# Mutating a minibinder against the acetyltransferase ArsN1

The target was the arsinothricin resistance N-acetyltransferase ArsN1, family B, from Alphaproteobacteria.

Target sequence: MPDPAKHMNASSRRDMLVPLHSPGVPAAGPVIVRSIKDADIDQIVEIYAPYVLETAISFEDDVPDSAEMRDRVQNITAASYPYLVAERAGQILGYAYAGPHRSRAAYRYSVDVTVYIKSECHRQGIGRVLYDQLFEELGRGRFQRAFAAIALPNVSSVGLHTALGFELVGVYHKVGYKFDRWHDVSWWQRDVVPGTDE

Starting minibinder: QRSFSLDEIAILNRFRRALRRLRRSPGPGGRASARRILRRLMNFFDFDDDADRDAFFRILRRMVGGNDVLQEILDEQ

In silico complex, binder last:
Amino acid sequence: MPDPAKHMNASSRRDMLVPLHSPGVPAAGPVIVRSIKDADIDQIVEIYAPYVLETAISFEDDVPDSAEMRDRVQNITAASYPYLVAERAGQILGYAYAGPHRSRAAYRYSVDVTVYIKSECHRQGIGRVLYDQLFEELGRGRFQRAFAAIALPNVSSVGLHTALGFELVGVYHKVGYKFDRWHDVSWWQRDVVPGTDE
Amino acid sequence: QRSFSLDEIAILNRFRRALRRLRRSPGPGGRASARRILRRLMNFFDFDDDADRDAFFRILRRMVGGNDVLQEILDEQ
Repeated sequence: MPDPAKHMNASSRRDMLVPLHSPGVPAAGPVIVRSIKDADIDQIVEIYAPYVLETAISFEDDVPDSAEMRDRVQNITAASYPYLVAERAGQILGYAYAGPHRSRAAYRYSVDVTVYIKSECHRQGIGRVLYDQLFEELGRGRFQRAFAAIALPNVSSVGLHTALGFELVGVYHKVGYKFDRWHDVSWWQRDVVPGTDE
Repeated sequence: QRSFSLDEIAILNRFRRALRRLRRSPGPGGRASARRILRRLMNFFDFDDDADRDAFFRILRRMVGGNDVLQEILDEQ
């Protein structure tokens, strides 16, 4: 395996600055991808809420309040899984995190990954920069495989995961019931570091 | 899509819970409860204009889905 770290110093790998552009509008400033902070929790809830209230992308019925969201974040970070936000000028644009795929010990090297983007910020490359940093951090750890569940239809999420090298494993048909109808869930996987099985 | 504050989200969660109760027990008490919560919700939200109000009602109609009783309650507003 070539050593990509030979081409980057340590400071250039800690907080990745990525310029983002809306079509026809100059960039407003850099996007910083960083670990979540307690002060971010209210904005995380606000980003998540429309997915719960207006879509079947989340299978939850109720939006967690800030105390419940804080507990969820703490459970992830206390177990040493990455939980990242994309920020610009104090505003959270999206978040991504990893967690255990299943509880039994044999799954210890497999993670589920999740990303949510603020509704106004879709299709600006934010999901890619979040996942790029997430997979870099997962690759520094012991993790080998990443899995994602995508409720269908979701053209944007399928496109993002496909572009990032995920492959479809299969589809659970009519597995969720929300808004008085049944919904399918597709499952996707990729290697954390492409080309390694160790 | 309309952004919601944390206080607005809390009230919308209460409305969703009332809708779930009505779906499970569709009687006069459940209808009355859903109407009361909807009135509180409408009094809480401050709409800038008719388009903002209409966008909000589209969200509520998605939340109720294909349930005819619940759609009727929304139509009363």

All structures and binding outcomes here were computed by a model, not measured.

Design 1. Following Q1H/R16P/R17Q, the binder was predicted to bind far less tightly than the starting design, which remained the reference. On the binder's first helix, R16 had packed against target L53 and engaged target D61 through a salt bridge and a backbone hydrogen bond, while R17 had paired with target D62. Q1 had only grazed the target. The variant had no reliable pose. Removing two positive charges beside acidic residues and putting proline in a helix were both plausible causes.

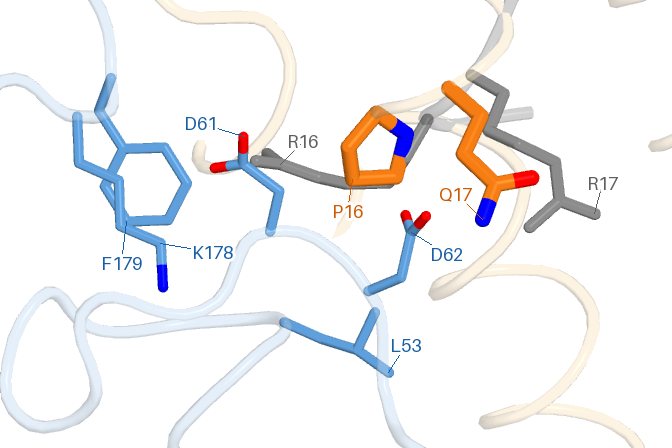
R16P and R17Q, overlaid on the reference pose near target L53, D61 and D62, with old side chains gray, new ones orange and target residues blue. In every panel, a dashed line is a polar contact in that particular model; the description keeps to bonds found in a majority of the models.

Design 2. F4S/R20M/R62K amounted to a large downgrade in predicted binding and was dropped. Binder F4, in the N-terminal loop, had rested on target L53. R20 had formed a salt bridge with target D62, and R62, on the third helix, another with target E54. The model could not place this variant with confidence. Serine offered little hydrophobic surface and methionine no charge, but their effects could not be separated from that of the milder lysine swap.

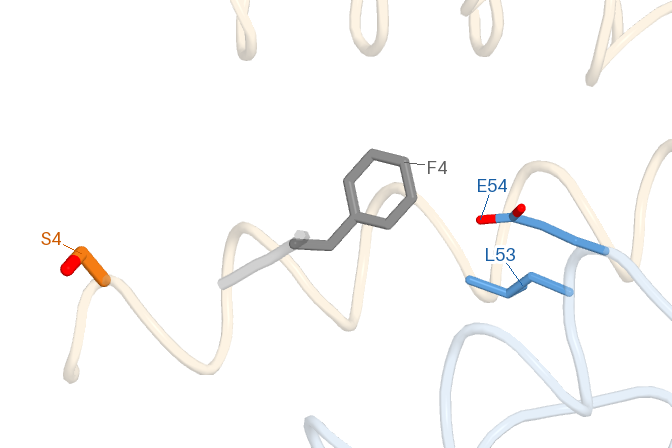
F4S, overlaid on the reference pose beside target L53 and E54.

Design 3. With F4W/I59R applied, predicted binding strengthened greatly, and this design became the reference. Binder position 4 traded packing on target L53 for a hydrogen bond to target E54, which tryptophan's ring NH can donate and phenylalanine cannot. On the third helix, R59 kept isoleucine's packing against E54 and added a salt bridge. Both mutations thus gave this carboxylate a polar partner, which probably outweighed the loss of binder R16's salt bridge to target D61. Neither was tested alone.

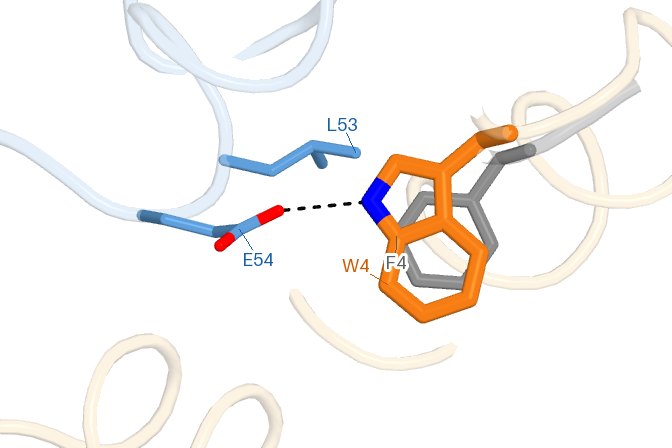
F4W beside target L53 and E54.

Design 4. After R16Q/R59F/M63N, predicted affinity was far lower, so design 3 stayed the reference. Binder R16 had lain against target L53 and F179, R59 had paired with target E54, and M63, on the third helix, had packed on L53 and E54. No dependable pose emerged. Phenylalanine could not replace the salt bridge, and the shorter polar residues at 16 and 63 probably covered L53 poorly.

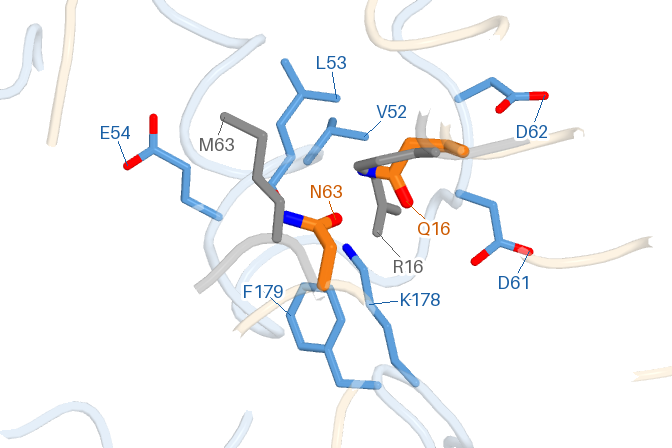
R16Q and M63N near target L53, E54, D61 and F179.

Design 5. Between R2A/G65L and the reference, the predicted advantage went to the reference by a wide margin. Binder position 2 only brushed target E120, whether arginine or alanine. In the loop after the third helix, L65 packed on target F179, which glycine had hardly reached. These contacts did not explain the result. Lost long-range attraction or a loop strained by a bulky residue were possibilities.

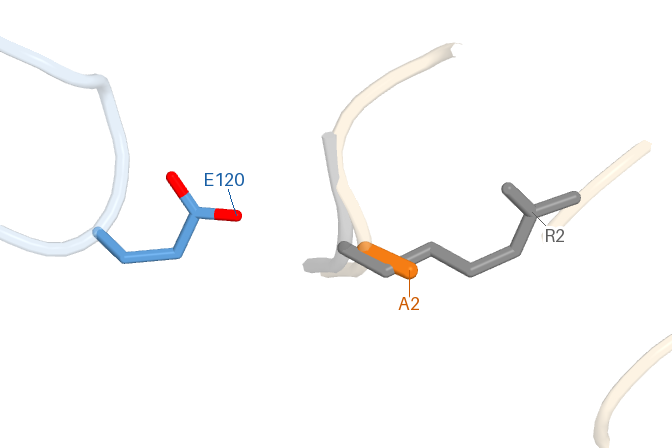
R2A near target E120.

Design 6. At a glance, L6I/R16F seemed to hurt predicted binding badly, and it was set aside. On the first helix, I6 touched the same target residues as leucine had: D42, V45 and E46. F16, however, scarcely reached target L53 and lacked arginine's hydrogen bond to the target D61 backbone. Binder W4 also lost its hydrogen bond to target E54. The contacts pointed toward position 16, although isoleucine's weaker preference for helices might have contributed.

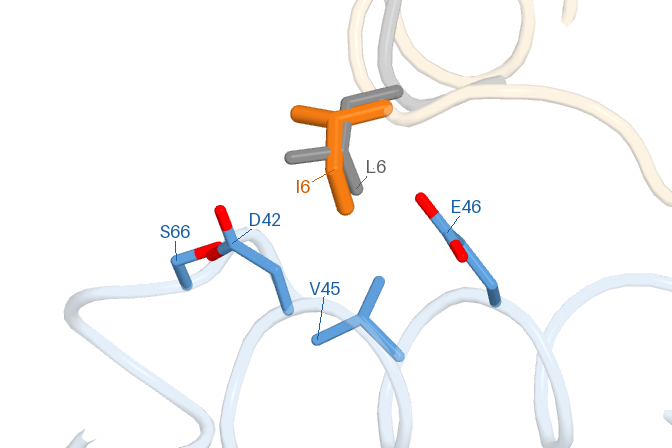
L6I against target D42, V45 and E46.

Design 7. Following R59V/R62Q, the binder was expected to hold the target far less tightly than the reference, which was kept. Both arginines had formed salt bridges with target E54. Without them the pose shifted: V59 packed on target L53, while Q62 hydrogen-bonded to target D61 and the backbone of F179. Binder L12 lost its contact with L53. The new contacts evidently did not compensate, suggesting that the arginines had helped hold the third helix in place.

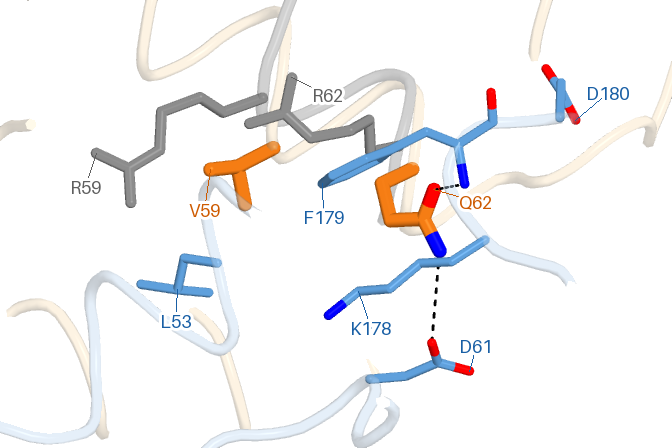
R59V and R62Q near target L53, D61 and F179, with the old binder overlaid on the new pose.

Design 8. R20A/G66S was a downgrade in predicted binding and was not kept. Binder R20 had packed on target D61 and paired with D62, whereas alanine made no lasting contact. Binder R16 took over both interactions but left target L53, a rearrangement that may have softened the loss. Loop residue S66, like the glycine before it, only skimmed the target around F179 and D180.

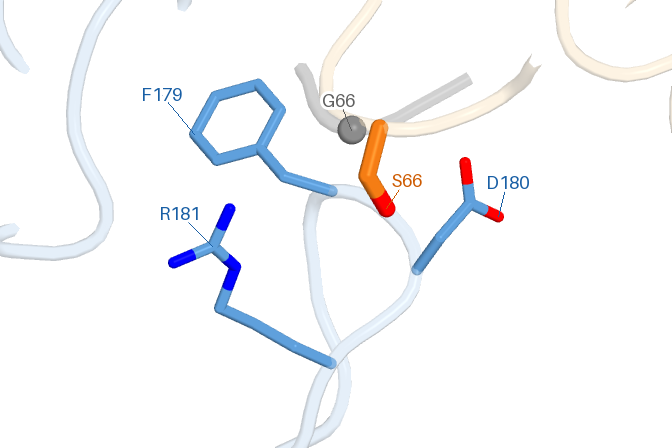
G66S near target F179, D180 and R181.

Design 9. When W4M/M63H was applied, the modelled interaction weakened sharply, leaving the reference unchanged. The variant found no convincing pose. Methionine at binder position 4 could not donate tryptophan's hydrogen bond to target E54. At position 63, a rigid, polar histidine was probably a poorer neighbor for target L53 than flexible, hydrophobic methionine.

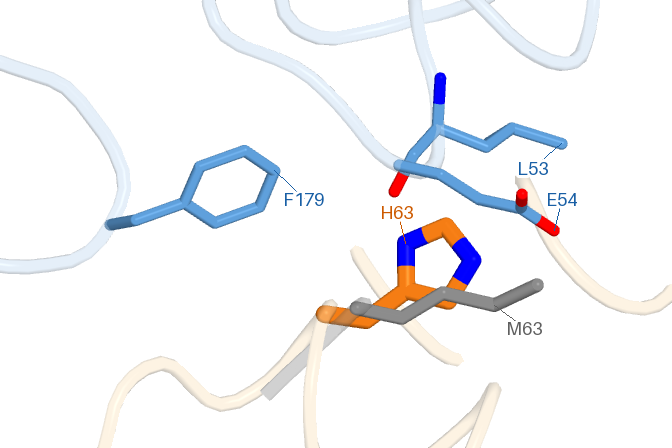
M63H near target L53, E54 and F179.

Design 10. After R20K/R21A/R23A, computed affinity was lower, and the reference stood. All three sites lay on the binder's first helix. K20 still formed a salt bridge, but with target D61 instead of D62. A23 gave up arginine's packing and salt bridge with target D180, and position 21 had no steady contact in either form. The lost D180 pairing and reduced positive charge were likely contributors.

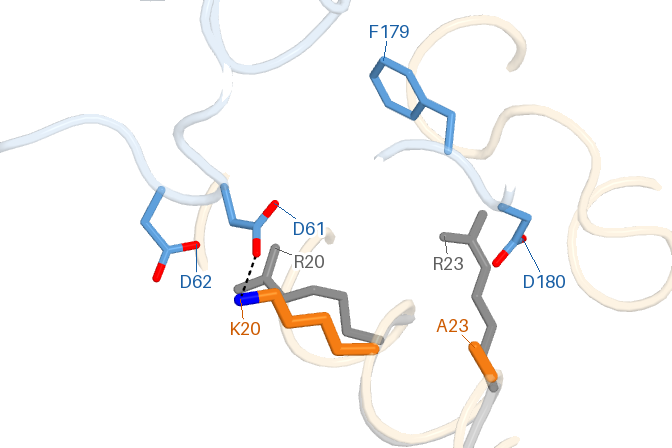
R20K and R23A near target D61, D62 and D180.

Design 11. Q1R/S3Q/W4H against the reference gave a large predicted advantage to the reference, which was retained. In the binder's N-terminal loop, Q1 had been peripheral, but S3 had hydrogen-bonded to target E120 through both backbone and side chain, and W4 to target E54. The variant's placement was uncertain. Glutamine and histidine can also donate hydrogen bonds, so reach and shape may have mattered here too.

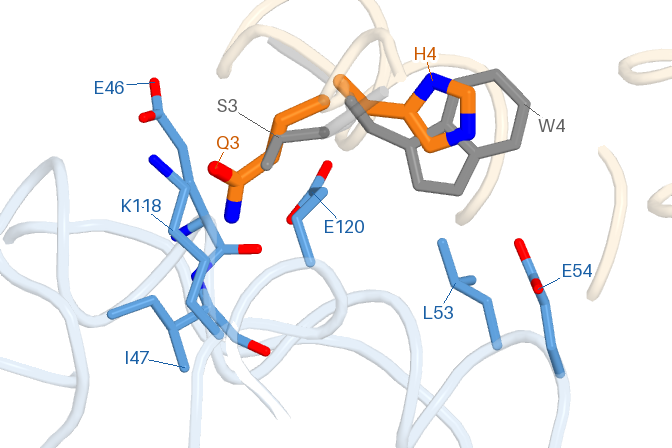
S3Q and W4H near target E54 and E120.

Design 12. On a quick reading, R16N/R59K/N67I seemed very harmful to predicted binding, and it was discarded. Binder K59 preserved the packing and salt bridge with target E54, while loop position 67 lost only a glancing contact with target D180. N16 hardly reached target L53 or D61. The clearest structural loss therefore lay at position 16, where asparagine appeared too short to bridge the two.

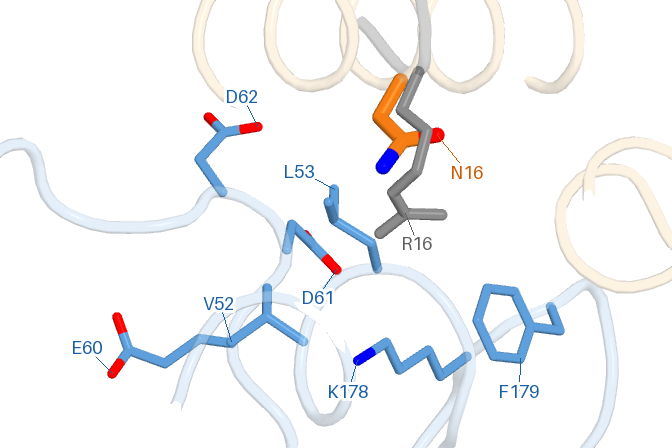
R16N near target L53, D61 and F179.

Design 13. Following R16Q/M63A, the binder was predicted to bind much more weakly, and design 3 remained the reference. Both original binder side chains had packed on target L53, and the variant had no trustworthy pose. This echoed design 4 but with R59 intact, suggesting that the salt bridges to target E54 could not make up for shortening these two residues together.

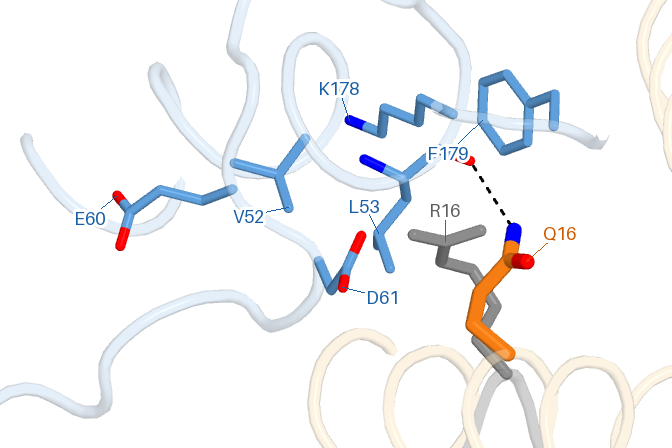
R16Q near target L53, D61 and F179.

Design 14. L6R/L12M counted as a major downgrade in modelled binding and was not carried forward. Binder R6 gained a salt bridge to target D42 but gave up leucine's packing on V45 and E46. Further along the first helix, M12 still packed on target L53. Binder I9, R59 and R62 also lost packing contacts. A new charge pair was apparently a poor exchange for close hydrophobic fit.

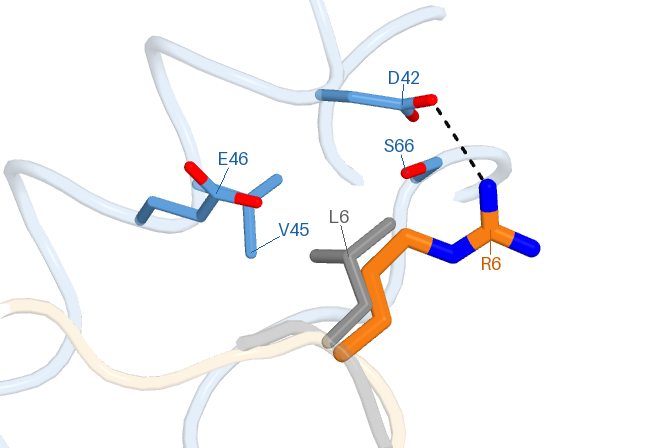
L6R near target D42, V45 and E46.

Design 15. With M42L/M63I/G65A applied, predicted binding strengthened, and this design became the reference. Binder I63 kept methionine's packing on target L53 and E54, staying hydrophobic and sizeable where asparagine, histidine and alanine had not. A65 packed on target F179, as leucine had in design 5, but with less bulk. Binder R16 gained a hydrogen bond to the L53 backbone. Position 42, on the second helix, had no steady target contact before or after. No single mutation could be credited.

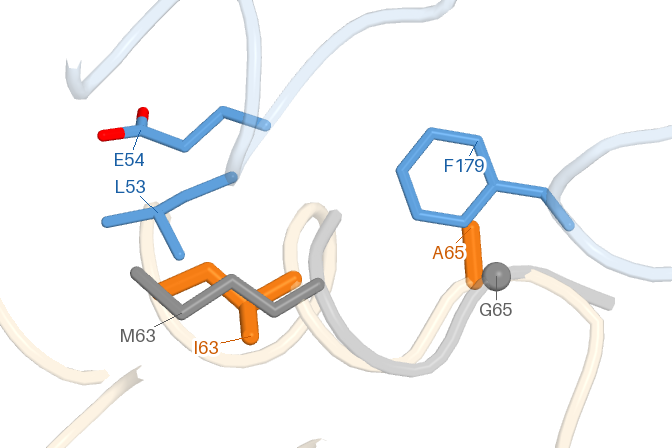
M63I and G65A against target L53, E54 and F179.

Design 15 was the best overall. It carried F4W/M42L/I59R/M63I/G65A, had a confidently modelled interface, and was predicted to bind far better than the starting design.

Final minibinder: QRSWSLDEIAILNRFRRALRRLRRSPGPGGRASARRILRRLLNFFDFDDDADRDAFFRRLRRIVAGNDVLQEILDEQ

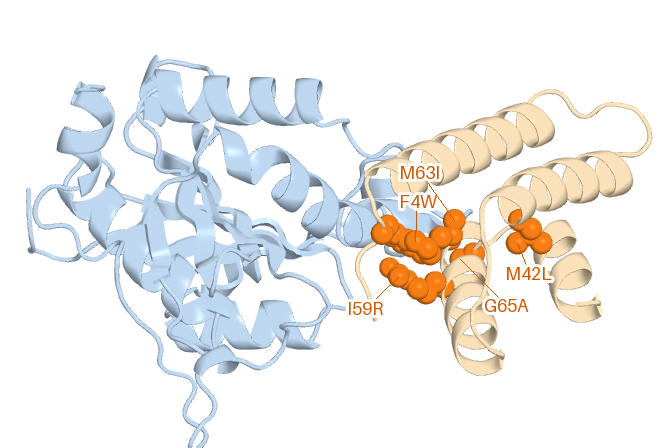
The final complex, with the target pale blue, the binder pale orange and side chains that differ from the start as orange spheres.

Because mutations always came in groups, the lessons for individual positions are inferences. The predictions favored a binder that met this target's acidic residues with positive charges and hydrogen-bond donors: W4, R59 and R62 for target E54, R17 and R20 for D62, R23 for D180, and S3 for E120. Binder position 16 appeared to need arginine's reach and donors to engage target L53 and D61, since every design that replaced it fared far worse.

The predictions also favored aliphatic packing: binder L6 and I9 around target V45, A49 and V63, L12 and I63 on L53, and a small alanine at 65 against F179. Binder N13 added a hydrogen bond to the V63 backbone. They disfavored stripping arginines from the interface, placing small or polar residues at 63, and trading hydrophobic packing at 6 for a salt bridge.